# Mutating a nanobody against beta-phosphoglucomutase

Target, Lentilactobacillus beta-phosphoglucomutase (possibly one domain): MTKFDDIKGFVFDLDGVITDTSVFHSQAWHQVADKVGAPWSQELEDGLKGISRMDSLEMILKAGNLSDKYTDEEKLTLQLKEYQLSQVS

Starting nanobody: QVQLVESGGGLVQAGGSLRLSCAASGIIVGYYTMAWYRQDPGKQRALVARIFRSGSPDYDDSVKGRFTISRDNAKNTVHLQMNSLKPEDTAVYYCNAENIILDLDYWGQGTQVTVSS

Predicted structure:
């Protein structure tokens, strides 16, 4: 059952065309980075591919020198915001 | 019901100082990330300084060492001490309160800061 988790970033749309869902996650993380005031770069974007939502947020916060600025509840909220944003394709 | 009222702006000579104040009502400042933004004509508001719920500050690079944000929970106020002012600091300054958990975002009406050379 875990094999599906190893195949990330692709889904078929209604016409059967493969859609790269990693683009939606990258766009969602970019919006989160903008919200918290963390700088966005190609290096950050590339580094977010294939890692957990929790690790992705920590990379973004580190890039903004924000790692110790948010509570755990706020960090959870930011991860949920990314999830919500990534579901709007 | 929620109101943020800025004060302390004005005209000052380069090298001078101003202290901006933000008086909050309808919220408790300690539950928010409080911030000061500036707006130049024709531009979007830009973050100048913020103080997180923990009390930890964060500053734009252009103001580090010159500006200090502080919060007084007992008085429900936030301040921006602006030292070594430059003509480039001329802008309208806004107080902002954000709670990301509740998805709340409040703004004041702004106070003009003008720094003459």

The site combined target helix residues, including K35, V36, E73, E74, L78 and K81, with a loop spanning L66 to T71. Numbering is sequential along each chain, with no antibody scheme. All structures and binding outcomes here were computed, and nothing was measured.

In the starting nanobody's CDR2, F52 lay against target L66, K69 and Y70. R50, S56 and P57 supplied hydrogen bonds, and R53 formed a salt bridge with target E74. In CDR3, I100 and I101 rested on the helices, while E98 and D103 paired with target K35 and K81, respectively.

Each mutant was built on, and compared with, the best nanobody so far: the working design.

## R53M

For R53M, the predicted outcome was a loss of affinity. The arginine had paired with target E74, a charge interaction that neutral methionine cannot supply. That may explain the loss, but the mutant had no reliable pose to confirm it.

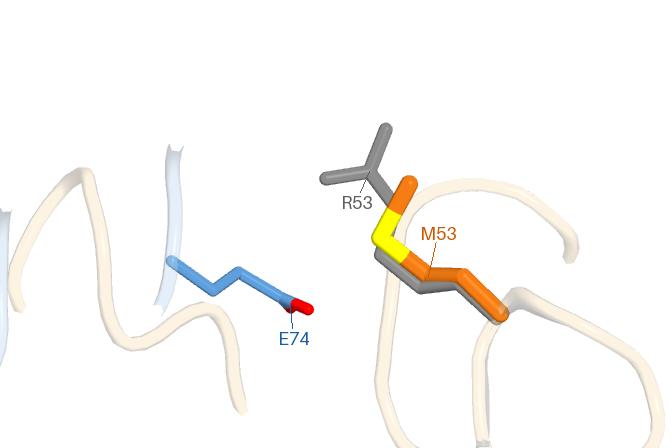
R53M overlaid on the earlier pose near target E74, with the old side chain gray, the new one orange and target residues blue. Here and below, any dashes link polar atoms that lie close in one sampled model; only those that persist from model to model count as bonds in the text.

## S56Y+I101L+D103N

With S56Y+I101L+D103N, modelled binding fell sharply. The original residues had hydrogen-bonded to target K69, packed against E73 and E74, and paired with K81, respectively. The mutant could not be placed with confidence, and no one mutation could be blamed.

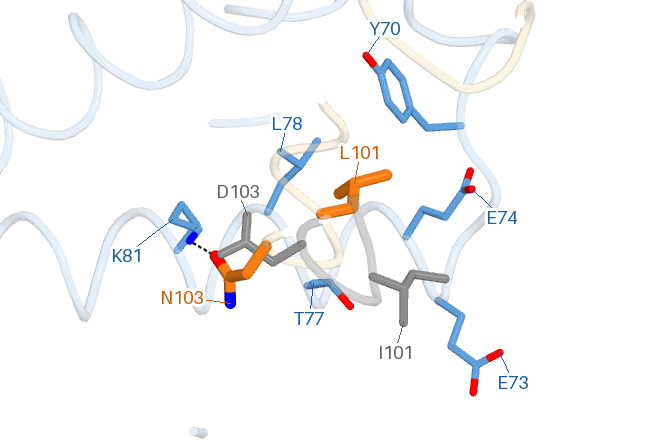
I101L and D103N with target Y70, E73, E74, T77, L78 and K81.

## S56K+E98L+I100L

According to the model, S56K+E98L+I100L increased binding, and it became the working design. Where serine had hydrogen-bonded to target K69, the longer, positive K56 reached target D68, adding packing, a salt bridge and a backbone hydrogen bond. L100 kept isoleucine's contacts with target K35, Y70, E74 and L78.

L98 gave up the salt bridge to target K35 and found no lasting partner. The bridges from binder R53 and D103 also disappeared, so all three original charge pairs seemed dispensable in this combination. The D68 contacts were a plausible source of the gain, though the mutations were not separated.

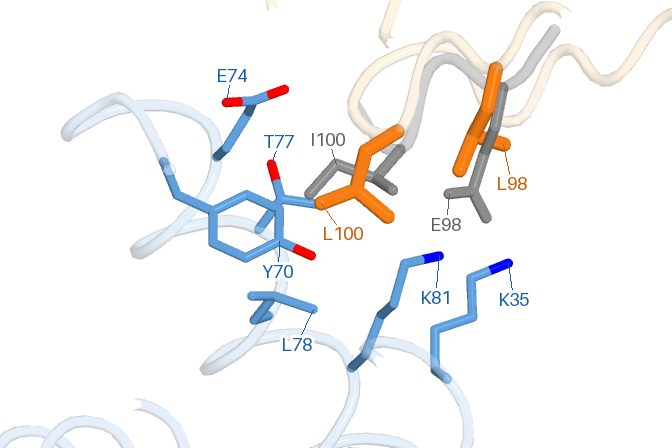
I100L and E98L with target K35, Y70, E74, T77, L78 and K81.

## F52I+K56H+D103Q

The prediction for F52I+K56H+D103Q was a large loss of affinity. It removed the aromatic ring lying against the target loop and the lysine paired with target D68, while binder D103 had only grazed target K35 and K81. No dependable pose emerged to show which change mattered.

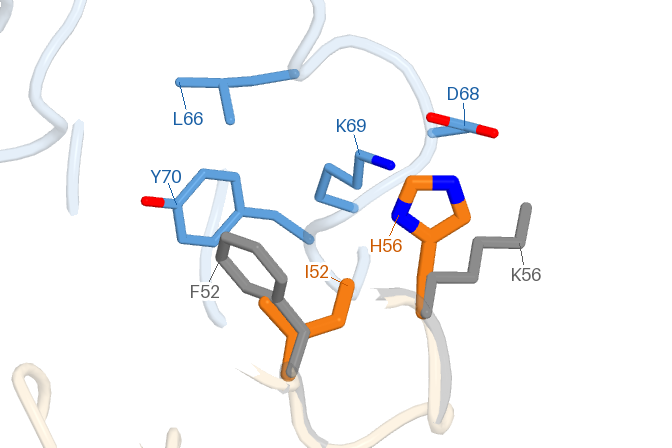
F52I and K56H overlaid on the earlier pose beside target L66, D68, K69 and Y70.

## I101H

Mutant I101H had diminished predicted binding. Isoleucine had packed against target E73 and E74, whereas histidine touched E73 and T77 and hydrogen-bonded to T77. Target K81 also gained a hydrogen bond from the binder's L100 backbone and a salt bridge from D103. These extra polar contacts apparently did not make up for the lost packing against E74.

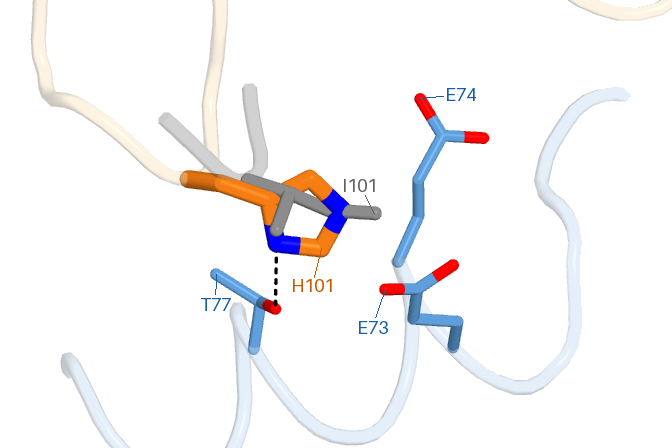
I101H beside target E73, E74 and T77.

## K56Y

In the model, K56Y decreased binding. Tyrosine leaned on target K69 and made none of lysine's contacts with D68. Binder P57 lost its backbone hydrogen bond to target K69, although binder D103 regained its bridge to K81. The result suggested that a flexible, positive side chain suited this acidic spot better than a neutral ring.

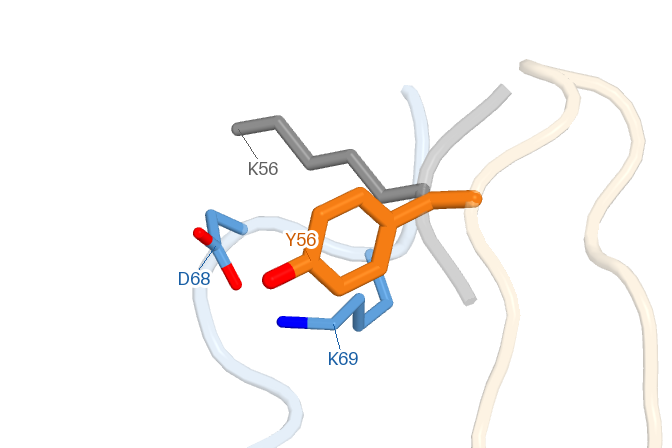
K56Y beside target D68 and K69.

## T33I

For T33I, in CDR1, the predicted outcome was a gain of affinity. Threonine had only brushed target E74, but isoleucine packed against target Y70. Trading a hydroxyl for more hydrocarbon probably gave that aromatic ring a better nonpolar neighbor. I33 joined the working design.

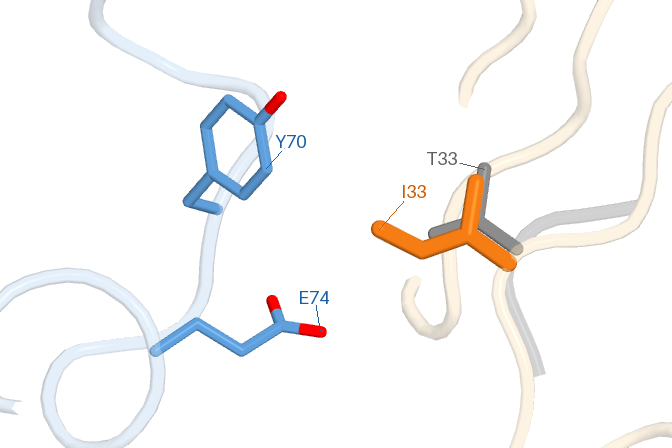
T33I beside target Y70 and E74.

## I33K

With I33K, modelled binding dropped steeply. The mutation replaced the compact hydrophobic contact on target Y70 with a long, charged side chain, and no trustworthy pose was found. Burying a charge there may have been costly, even with acidic target E74 nearby.

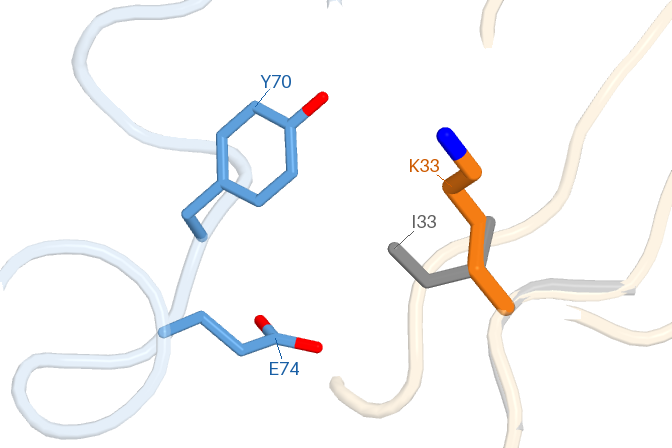
I33K overlaid on the earlier pose beside target Y70 and E74.

## R53H+I101H+D103W

According to the model, R53H+I101H+D103W decreased binding. H53 hydrogen-bonded to target E74, which arginine had by then only skimmed. H101 exchanged packing on target E73 and E74 for packing and a hydrogen bond at T77. W103 replaced a salt bridge to target K81, present again in the working design, with packing across V32, K35, L78 and K81.

Binder D105 gained a bridge to target K35, but binder I33 and K56 lost their packing on Y70 and D68. The broader grip on the helices may have come at the loop's expense.

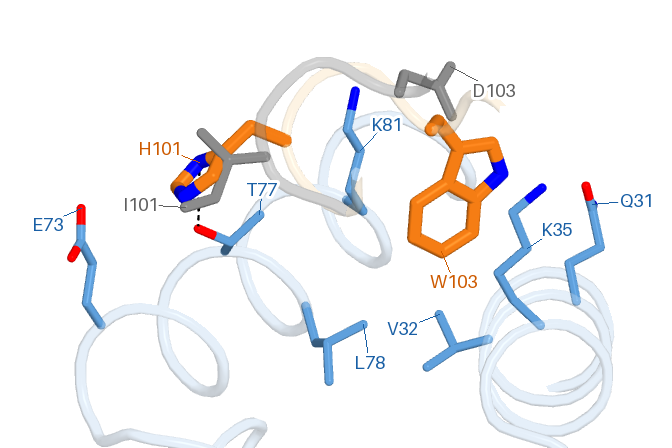
D103W and I101H, with the old binder laid onto the new pose, beside target Q31, V32, K35, E73, T77, L78 and K81.

## F52L

The prediction for F52L was a large loss of affinity. Phenylalanine had rested on target K69 and Y70, and the mutant had no convincing pose. Leucine is also hydrophobic, so the site probably needed the size and flat face of the ring.

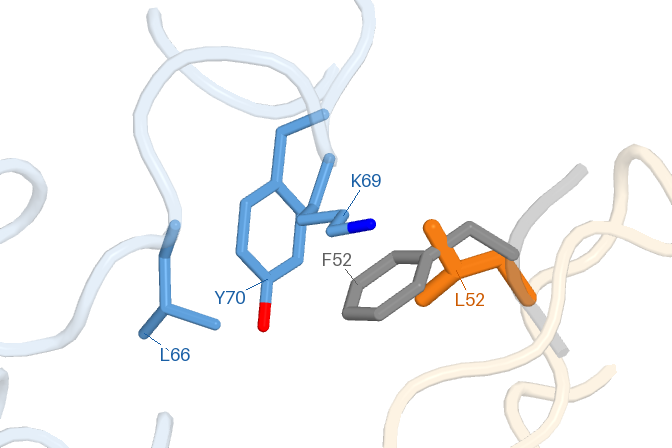
F52L beside target L66, K69 and Y70.

## R50P+F52L+D58E

Mutant R50P+F52L+D58E had greatly diminished predicted binding, and its placement was uncertain. Proline could not reproduce arginine's hydrogen bond to the backbone of target V36, while binder D58 had hardly contacted target L66. Since F52L alone had already fared badly, little could be learned about the other two mutations.

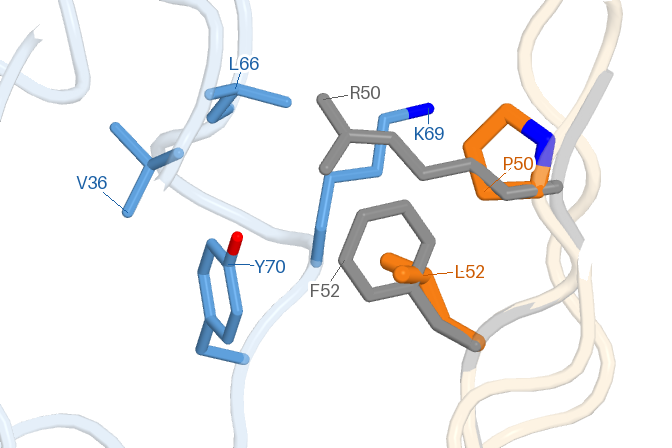
F52L and R50P overlaid on the earlier pose beside target V36, L66, K69 and Y70.

## F52Y

In the model, F52Y decreased binding substantially. Tyrosine still packed against target K69 and Y70, though binder L100 lost its contact with target L78. The contacts did not fully explain so large a drop. Perhaps the added hydroxyl fitted poorly and shifted the nanobody.

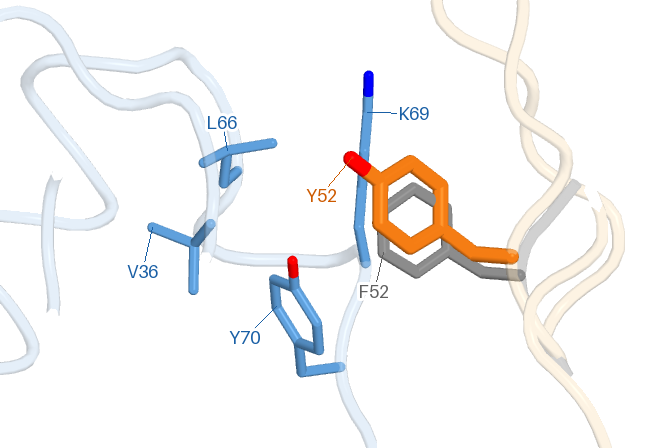
F52Y beside target V36, L66, K69 and Y70.

## F52S

For F52S, the predicted outcome was a major loss of affinity, with no reliable pose. Small, polar serine offered almost none of the surface that had covered target K69 and Y70. Together with leucine and tyrosine, it pointed to a need for a ring without a polar tip.

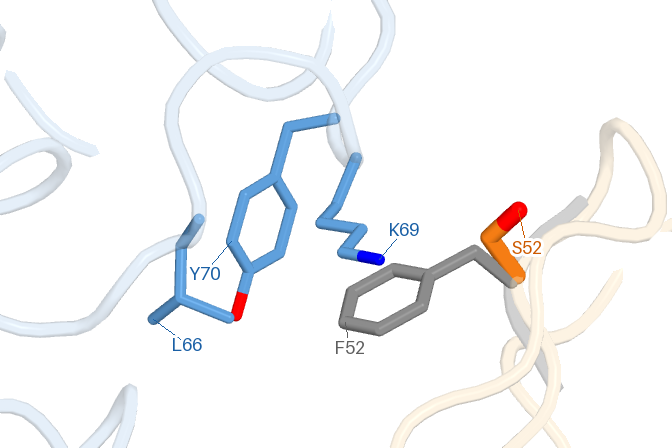
F52S overlaid on the earlier pose beside target L66, K69 and Y70.

## I33Y+K56H+I101K

With I33Y+K56H+I101K, modelled binding fell sharply. The replaced residues had packed against target Y70, paired with D68, and rested on E73 and E74, respectively. Lysine at binder position 101 might seem a match for those glutamates, but the combination gave no credible pose in which to judge any single change.

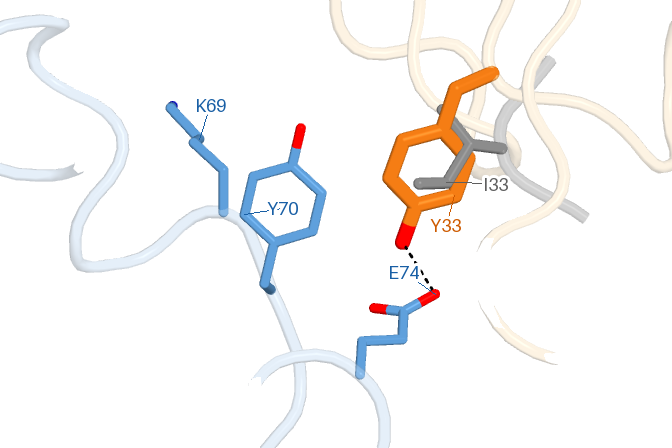
I33Y beside target K69, Y70 and E74.

## P57T

According to the model, P57T decreased binding. Both residues made the same backbone hydrogen bond to target K69, so the contacts offered no explanation. Proline's rigidity may have helped hold CDR2 in shape.

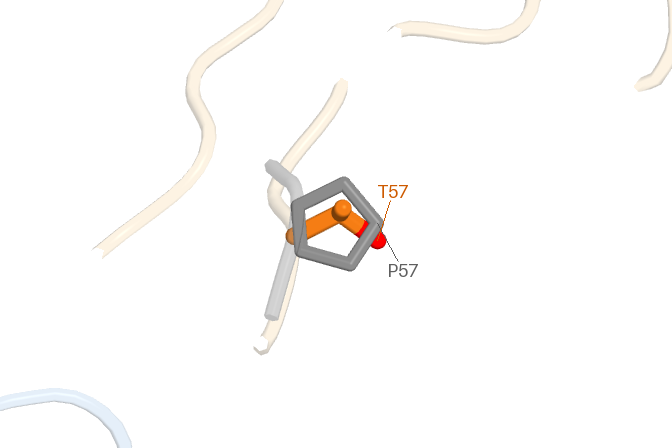
P57T, with no target residue close enough to be drawn.

## I33R+F52Y+S54Y

The prediction for I33R+F52Y+S54Y was a large loss of affinity, without a dependable pose. It put a charge where isoleucine had met target Y70 and a bulky ring where serine had grazed target K69. It also included F52Y, which had been very unfavorable alone, leaving the other effects unresolved.

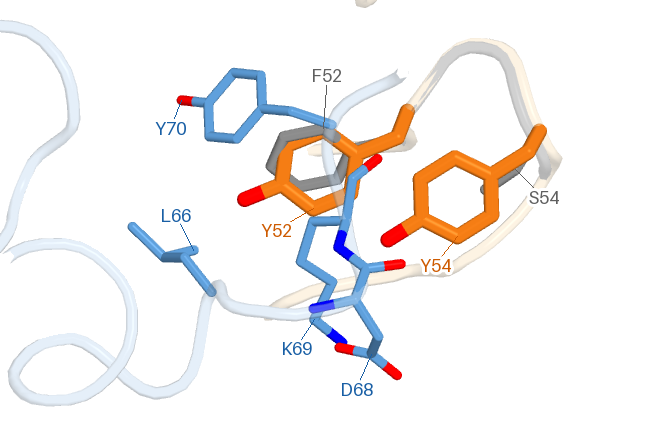
F52Y and S54Y overlaid on the earlier pose beside target L66, D68, K69 and Y70.

## S54N

Mutant S54N had enhanced predicted binding and was carried forward. Serine had scarcely reached target K69, whereas the longer asparagine hydrogen-bonded to the backbone of target D68. Binder K56 lost its own bond to that backbone but kept its salt bridge. Sharing D68 between two side chains may have allowed each a better geometry.

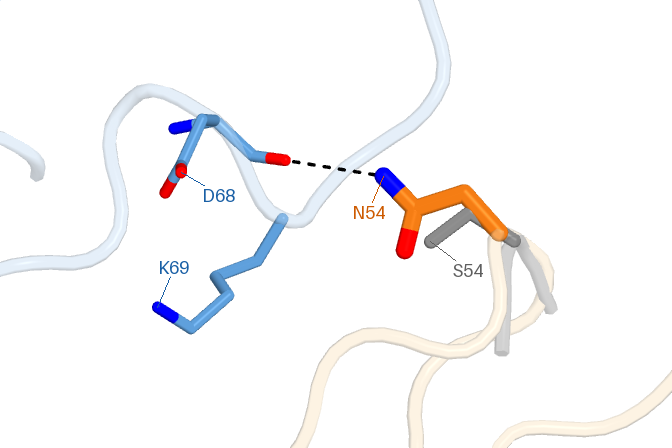
S54N beside target D68 and K69.

## The resulting design

The best design carried T33I+S54N+S56K+E98L+I100L. It was predicted to bind far better than the starting nanobody, with moderate confidence in the modelled interface.

Final sequence: QVQLVESGGGLVQAGGSLRLSCAASGIIVGYYIMAWYRQDPGKQRALVARIFRNGKPDYDDSVKGRFTISRDNAKNTVHLQMNSLKPEDTAVYYCNALNLILDLDYWGQGTQVTVSS

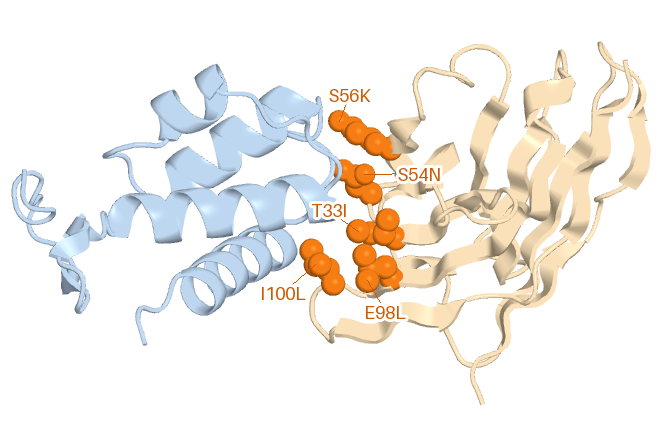
The final complex, with the target pale blue, the binder pale orange and side chains that differ from the start as orange spheres.

## What this target wants

The predictions favored a hydrophobic cluster around target Y70, made of binder I33, F52 and L100. Position 52 strongly preferred phenylalanine to leucine, tyrosine or serine, and position 33 did best with a branched, nonpolar side chain. L100 and I101 extended the packing across target E73, E74 and L78.

Polar contacts bordered this cluster. The models favored a positive K56 and a hydrogen-bonding N54 at target D68. Binder R50, never mutated alone, hydrogen-bonded to target Y70 and the V36 backbone. Proline at binder position 57 and arginine at 53 also looked worth keeping.

The predictions argued against changing F52, placing a charge at binder position 33, or using tyrosine at 56 or histidine at 101. Extra contacts with target T77 and K81 did not pay off in these mutants, and the designs predicted to bind best kept their hold on the loop from D68 to Y70.